# Changing a nanobody against a bacterial response regulator receiver protein

The target is a bacterial response regulator receiver protein.

Target sequence: MLMADDDVEDCMLATEAFEASGAAGAFSCVKDGIELMEYLSERVRSVAEELPGLILLDLNMPRKDGREALVEIKAEPALKHIPIVILTTSREGRDMTFTREAGANSFITKPDTFDEWVQIMKSLAQRWLAE

Starting nanobody, numbered sequentially: QVQLVESGGGLVQAGGSLRLSCAASRRDDDIHVRAWFRQAPGKEREFVAKIYLKKGIATYGDSVKGRFTISRDNAEYLVYLQMDSLKPEDTAVYYCAAAKLGYNSGKTEGYDYWGQGTQVTVSS

Co-folded model of the target and the binder:
């Protein structure tokens, strides 16, 4: 599972919640849309590296935001199969509509408690990473 | 550099309450987590609670969940541990700690700064 988010505490919370969820596999975090695309491009070129089974994508990031990254990933034949879940503070209906039309698989607003973070990670792993 | 100073320790009867404070000597924007650990005689240092400073989200060790509450006052660079329903097994030296970037589980290796500790004694 790969998360793209420029918020250090959200990356730390998500990592700890993934571990606490008991889900199998690795959790990694990149800090913006540029790092996300570099991470994915490197794995497309490498036979020893696997693409992530799920991307958690924040919308508001520097340099390249999540909306731009979503469009680029879904336009790339080698990447478009990867499930993308939006995980963001936004509650805007325009963001939900845009990301759905651009090919996002789900839209989740970031929770306010650690127990909710853990429950989200359990649900995502069961839905997207269980085969 | 940041220095951490604990206060509020003391003697309390079982079932009682106590509030610990941890003061930081200065603001450091690279510190994302403040935590409490404790060490009972003959035991390893045990994770008690931590708080993510910007988000205000807290996590707790299993032995204290539901009885202890960590909170912060970012304007005063203070972190508190409210300890309710105290038991004799809560007797320990309590340490506050702070962590910069990275993944800081309940392990001591993930913390960059430590206070000198304050004694909490719970009598039966």

All structures and binding effects here are computed rather than measured, and may be mistaken.

## CDR2 and CDR1 at the target helix

Q: What happens with Y to T at position 52 and L to R at position 53? The binder's Y52 lies against target E9, M12 and L13 and hydrogen-bonds to E16, while its L53 grazes E9.

A: This mutant is expected to be a weaker binder than the start, which remains the incumbent, or best design so far. No reliable pose emerges, so blaming lost ring contacts is only a guess.

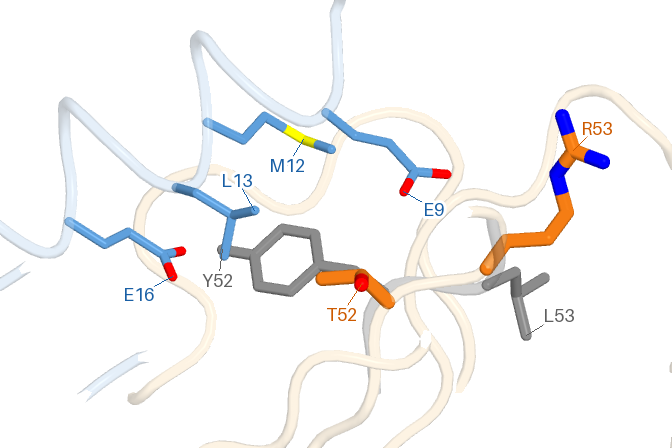
Y to T at position 52 and L to R at position 53, with old side chains gray, new ones orange, and target E9, M12, L13 and E16 blue. In every panel, a dashed line is a polar contact in that particular model; some don't hold up in repeat predictions, and the text doesn't count them.

Q: What about K to G at position 54? The lysine rests against target E9 and shares a backbone hydrogen bond with it.

A: The change is computed to be neutral and is not kept. The packing disappears but the backbone bond survives, suggesting that the lysine side chain adds little.

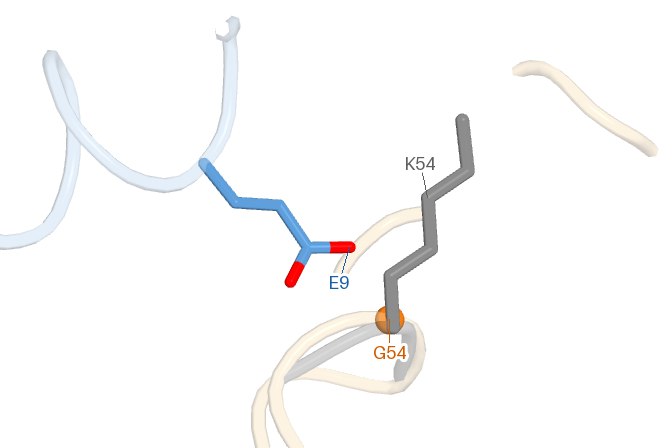
K to G at position 54, beside target E9.

Q: How does V to I at position 33 fare alongside K to R at position 54? The valine only brushes target M12, and the lysine contacts target E9.

A: The pair is computed to be favorable and becomes the incumbent. Isoleucine settles against M12, while arginine reproduces the lysine's contacts. An extra carbon meeting the greasy methionine is a plausible cause, though neither change is tested alone.

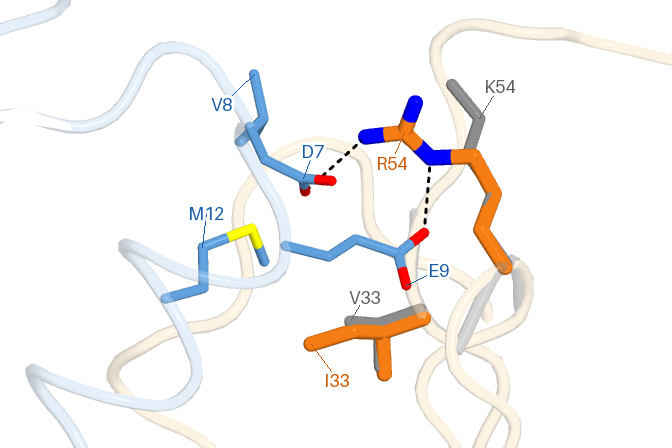
V to I at position 33 and K to R at position 54, with target D7, V8, E9 and M12.

## CDR3 and its neighbors

Q: What follows from L to E at position 101, where leucine skims target V8 and M12?

A: The mutant is expected to be a stronger binder and takes over as incumbent. Glutamate sits more firmly against V8. Its carbon stem may supply the packing while its charged tip tolerates water better than leucine does.

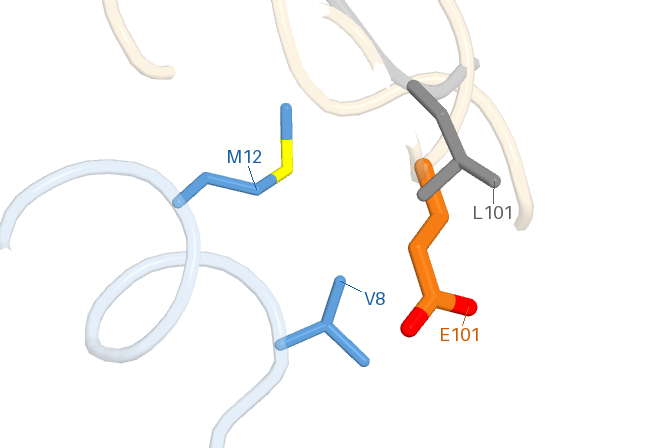
L to E at position 101, near target V8 and M12.

Q: Does G to S at position 102 matter? The glycine hardly reaches target M12.

A: It is computed to be neutral, so glycine stays. Serine is just as peripheral. The binder's Y103 gains packing against target M12 and T15, with no evident benefit.

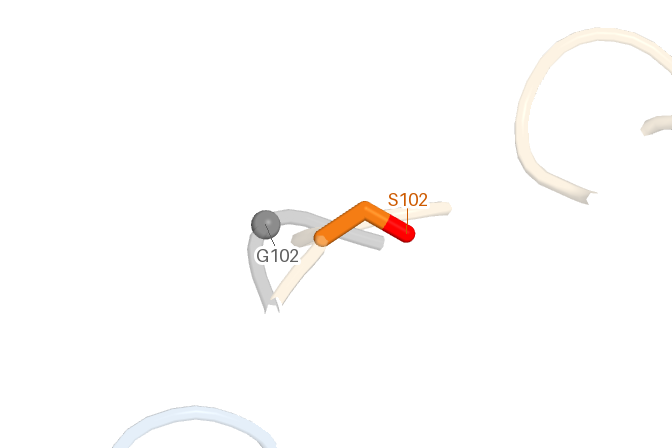
G to S at position 102, with no target residue near enough to draw.

Q: What about R to K at position 54 with N to D at position 104? The arginine contacts target E9, and the asparagine has no lasting target partner.

A: Together they are computed to be unfavorable and are dropped. Lysine preserves the E9 contacts, but aspartate lands near the target's equally negative E16. Repulsion probably outweighs a new hydrogen bond and packing between binder Y103 and target E19, although losing arginine may contribute.

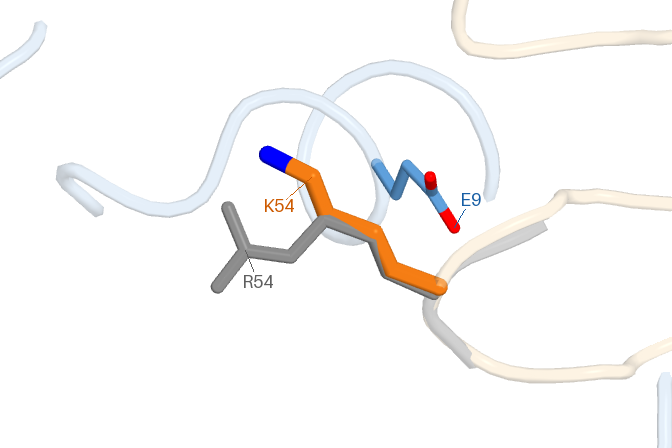
R to K at position 54, beside target E9.

Q: And G to S at position 102 with G to E at position 106? The first glycine grazes target M12, while the second makes no consistent contact.

A: Predicted binding is about the same, and the incumbent stands. Serine brushes target M12 and E16, and glutamate finds no partner. Binder Y103 gains packing with target M12 and T15, as does binder I57 with target T113, but binder Y52 slips off E9. These shifts may cancel.

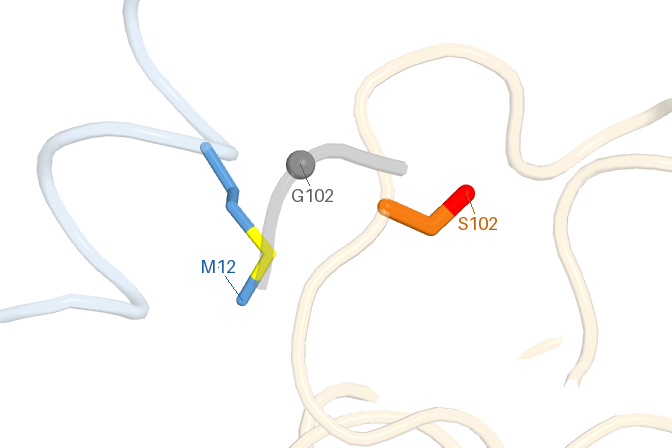
G to S at position 102, near target M12.

## Around target E9 and L13

Q: What does Y to T at position 52 do alone? The tyrosine spans target E9, M12 and L13 and hydrogen-bonds to E16.

A: This mutant is expected to be a far weaker binder and is discarded. Threonine touches E9 and L13 and hydrogen-bonds to E9, but misses M12 and E16. Binder H32 also loses its hydrogen bond to E9, and binder K55 its salt bridge to target D7, despite new contacts in CDR3. The long ring seems both to reach along the helix and to steady its neighbors.

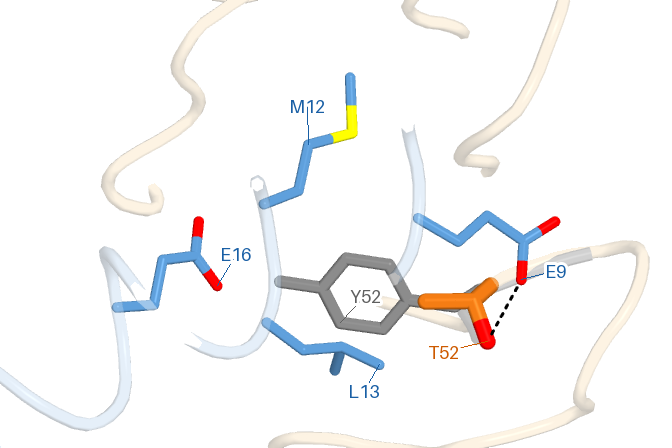
Y to T at position 52, with target E9, M12, L13 and E16.

Q: How about H to Y at position 32? The histidine nestles against target V8, E9 and M12, with a hydrogen bond to E9.

A: The change is computed to be neutral, and histidine stays. Tyrosine covers the same residues without that bond, while binder L53 gains a backbone bond to E9. Either ring apparently serves.

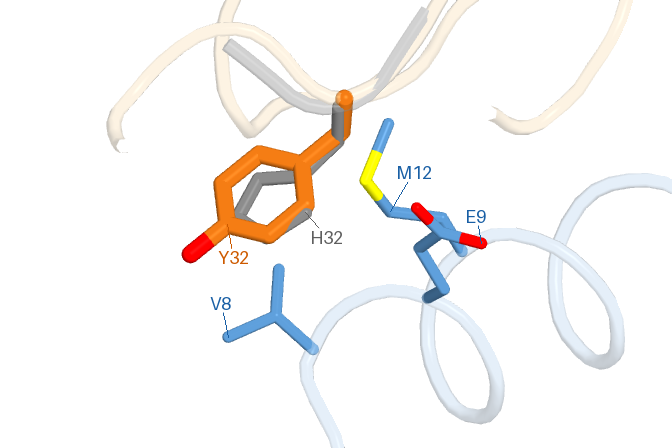
H to Y at position 32, with target V8, E9 and M12.

Q: What comes of Y to R at position 52 plus K to T at position 55? The tyrosine stretches from target E9 to E16. The lysine forms salt bridges with target D7 and D10 and contacts E9 and L13.

A: The pair is computed to be strongly unfavorable and is dropped. Its placement is too uncertain to read contacts from. Removing both an aromatic surface and a well-placed charge probably costs more than arginine can repay, even on an acidic helix.

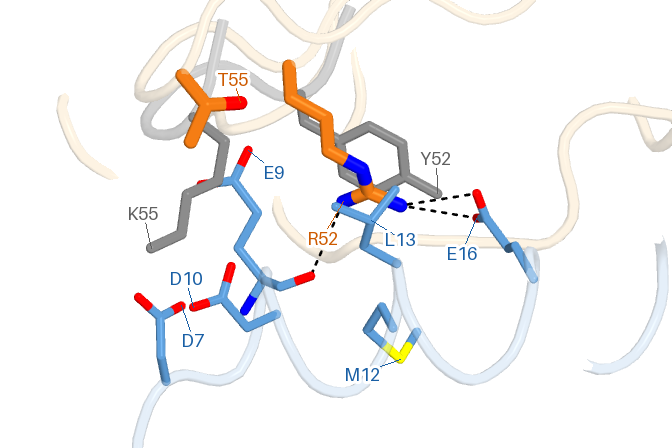
Y to R at position 52 and K to T at position 55, with target D7, E9, D10, M12, L13 and E16.

Q: What about L to V at position 53 and I to V at position 57? The leucine skims target E9, and the isoleucine leans on target L13, D112 and F114.

A: The mutant is expected to be a comparable binder and is not adopted. Position 53 stays marginal, while V57 gives up D112 but holds L13 and F114. Those hydrophobic contacts may be the ones that count.

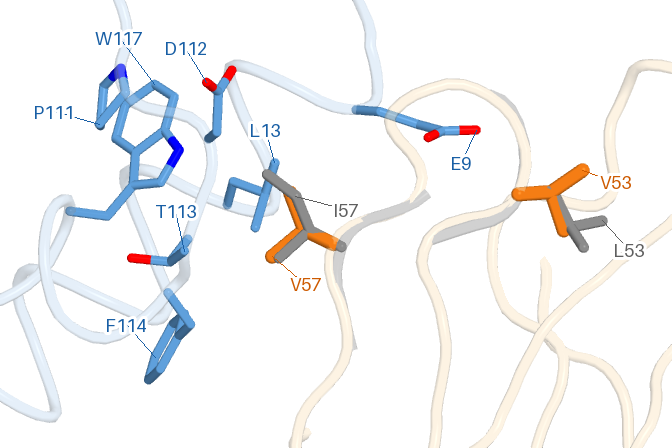
L to V at position 53 and I to V at position 57, with target E9, L13, D112 and F114.

## Beside target M12

Q: How does K to Y at position 100 combine with G to S at position 102? Both old residues make only glancing contact with target M12.

A: The combination is computed to be favorable, and both changes enter the incumbent. Each new residue still only grazes M12, while binder Y103 gains packing with target M12 and T15. Serine alone gives that packing without a benefit, which points to the tyrosine, perhaps in concert with serine. The contacts do not explain why.

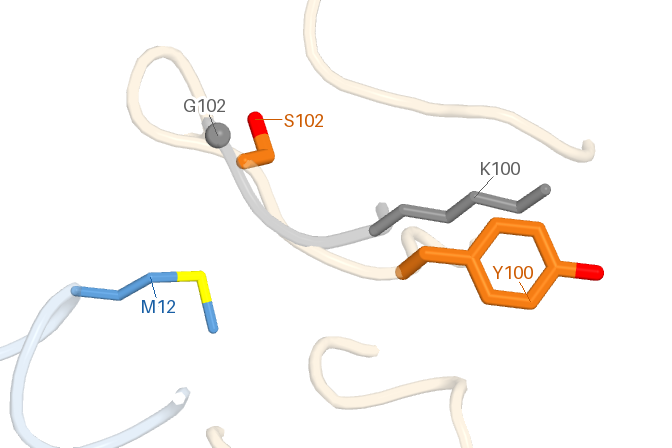
K to Y at position 100 and G to S at position 102, near target M12.

Q: What happens with I to Y at position 33, where isoleucine presses against target M12?

A: A much weaker binder is expected, so isoleucine stays. Tyrosine still meets M12, and binder S105 gains a hydrogen bond to target E16, leaving the loss unexplained. The ring may be too bulky for a site that accepts valine and isoleucine.

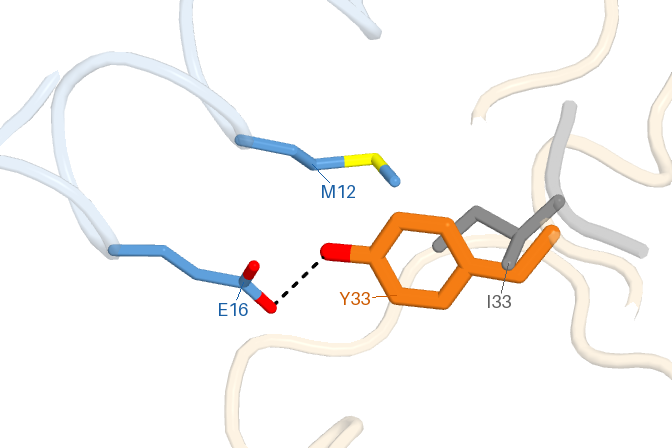
I to Y at position 33, with target M12 and E16.

## From the target helix to F114

Q: What about Y to S at position 52 with L to Q at position 53? The tyrosine contacts target E9, M12, L13 and E16, while the leucine brushes E9.

A: The changes are computed to be highly unfavorable and are rejected. Serine touches and hydrogen-bonds to E9 alone, glutamine stays marginal, and binder H32, R54 and K55 all lose contacts. As with threonine, a short side chain seems unable to replace the ring.

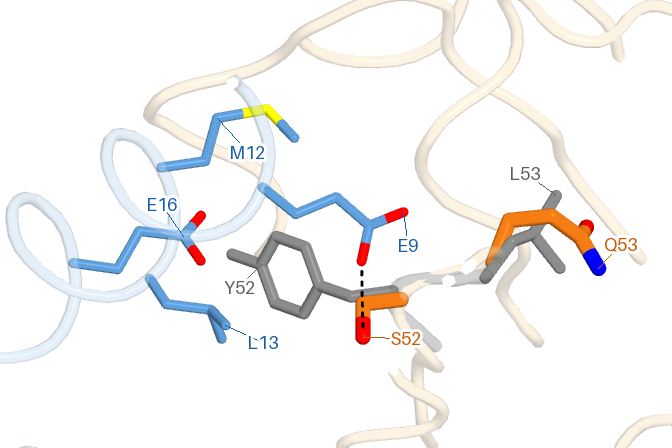
Y to S at position 52 and L to Q at position 53, with target E9, M12, L13 and E16.

Q: How do L to R at position 53 and I to K at position 57 fare? The leucine grazes target E9, and the isoleucine lies against target L13, D112 and F114.

A: The mutant is expected to be a far weaker binder, and the incumbent holds. There is no trustworthy pose. A charge between hydrophobic L13 and F114 could be costly, but R53 also appears in an earlier mutant lacking a reliable pose, so either change could be responsible.

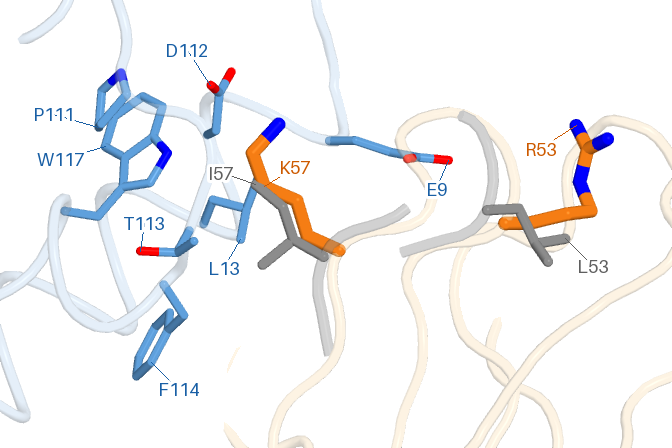
L to R at position 53 and I to K at position 57, with target E9, L13, D112 and F114.

Q: What follows from S to K at position 102 and S to R at position 105? These serines lightly touch target M12 and E16, respectively.

A: The pair is computed to be unfavorable and is not kept. Lysine only skims M12, and arginine has no stable target contact. Neither forms a salt bridge, so they may add bulk and charge for no return.

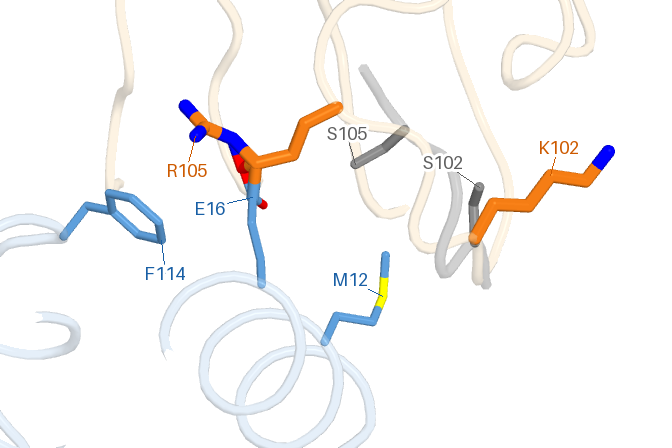
S to K at position 102 and S to R at position 105, with target M12, E16 and F114.

## The whole interface

The best design carries I33, R54, Y100, E101 and S102, and is expected to be a far stronger binder than the start.

Final sequence: QVQLVESGGGLVQAGGSLRLSCAASRRDDDIHIRAWFRQAPGKEREFVAKIYLRKGIATYGDSVKGRFTISRDNAEYLVYLQMDSLKPEDTAVYYCAAAYESYNSGKTEGYDYWGQGTQVTVSS

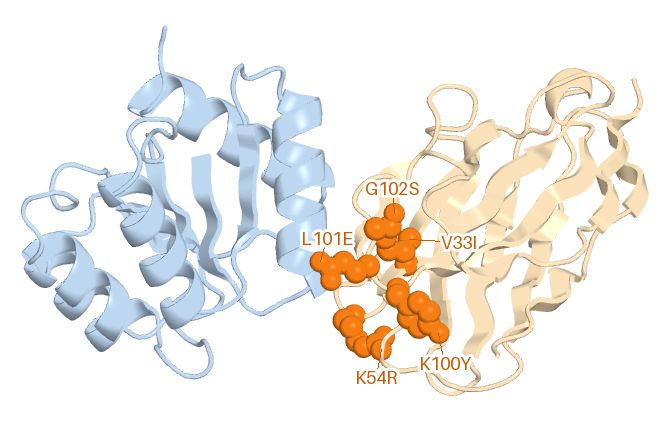
The final complex, with the target pale blue, the binder pale orange and side chains that differ from the start as orange spheres.

The predictions favor a binder that covers the hydrophobic residues of the target helix and pairs with the charges around them. Binder Y52 is central, spanning target E9, M12 and L13 and bonding to E16. A ring at binder position 32 and a modest aliphatic residue at 33 suit target M12, which binder Y103 also covers. Isoleucine or valine at 57 suits target L13 and F114.

In the confidently modelled final complex, binder K55 pairs with target D7 and D10, and binder K50 with target E16. Binder E101 pairs with target K31, another possible reason glutamate is favored there. Binder position 54 bonds through the backbone and appears more tolerant.

The predictions argue against replacing the binder's Y52 or putting a large ring at 33. More tentatively, since these changes come in pairs, they disfavor losing K55, placing an acid at 104, and adding positive charges at 53 and 57 or at 102 and 105.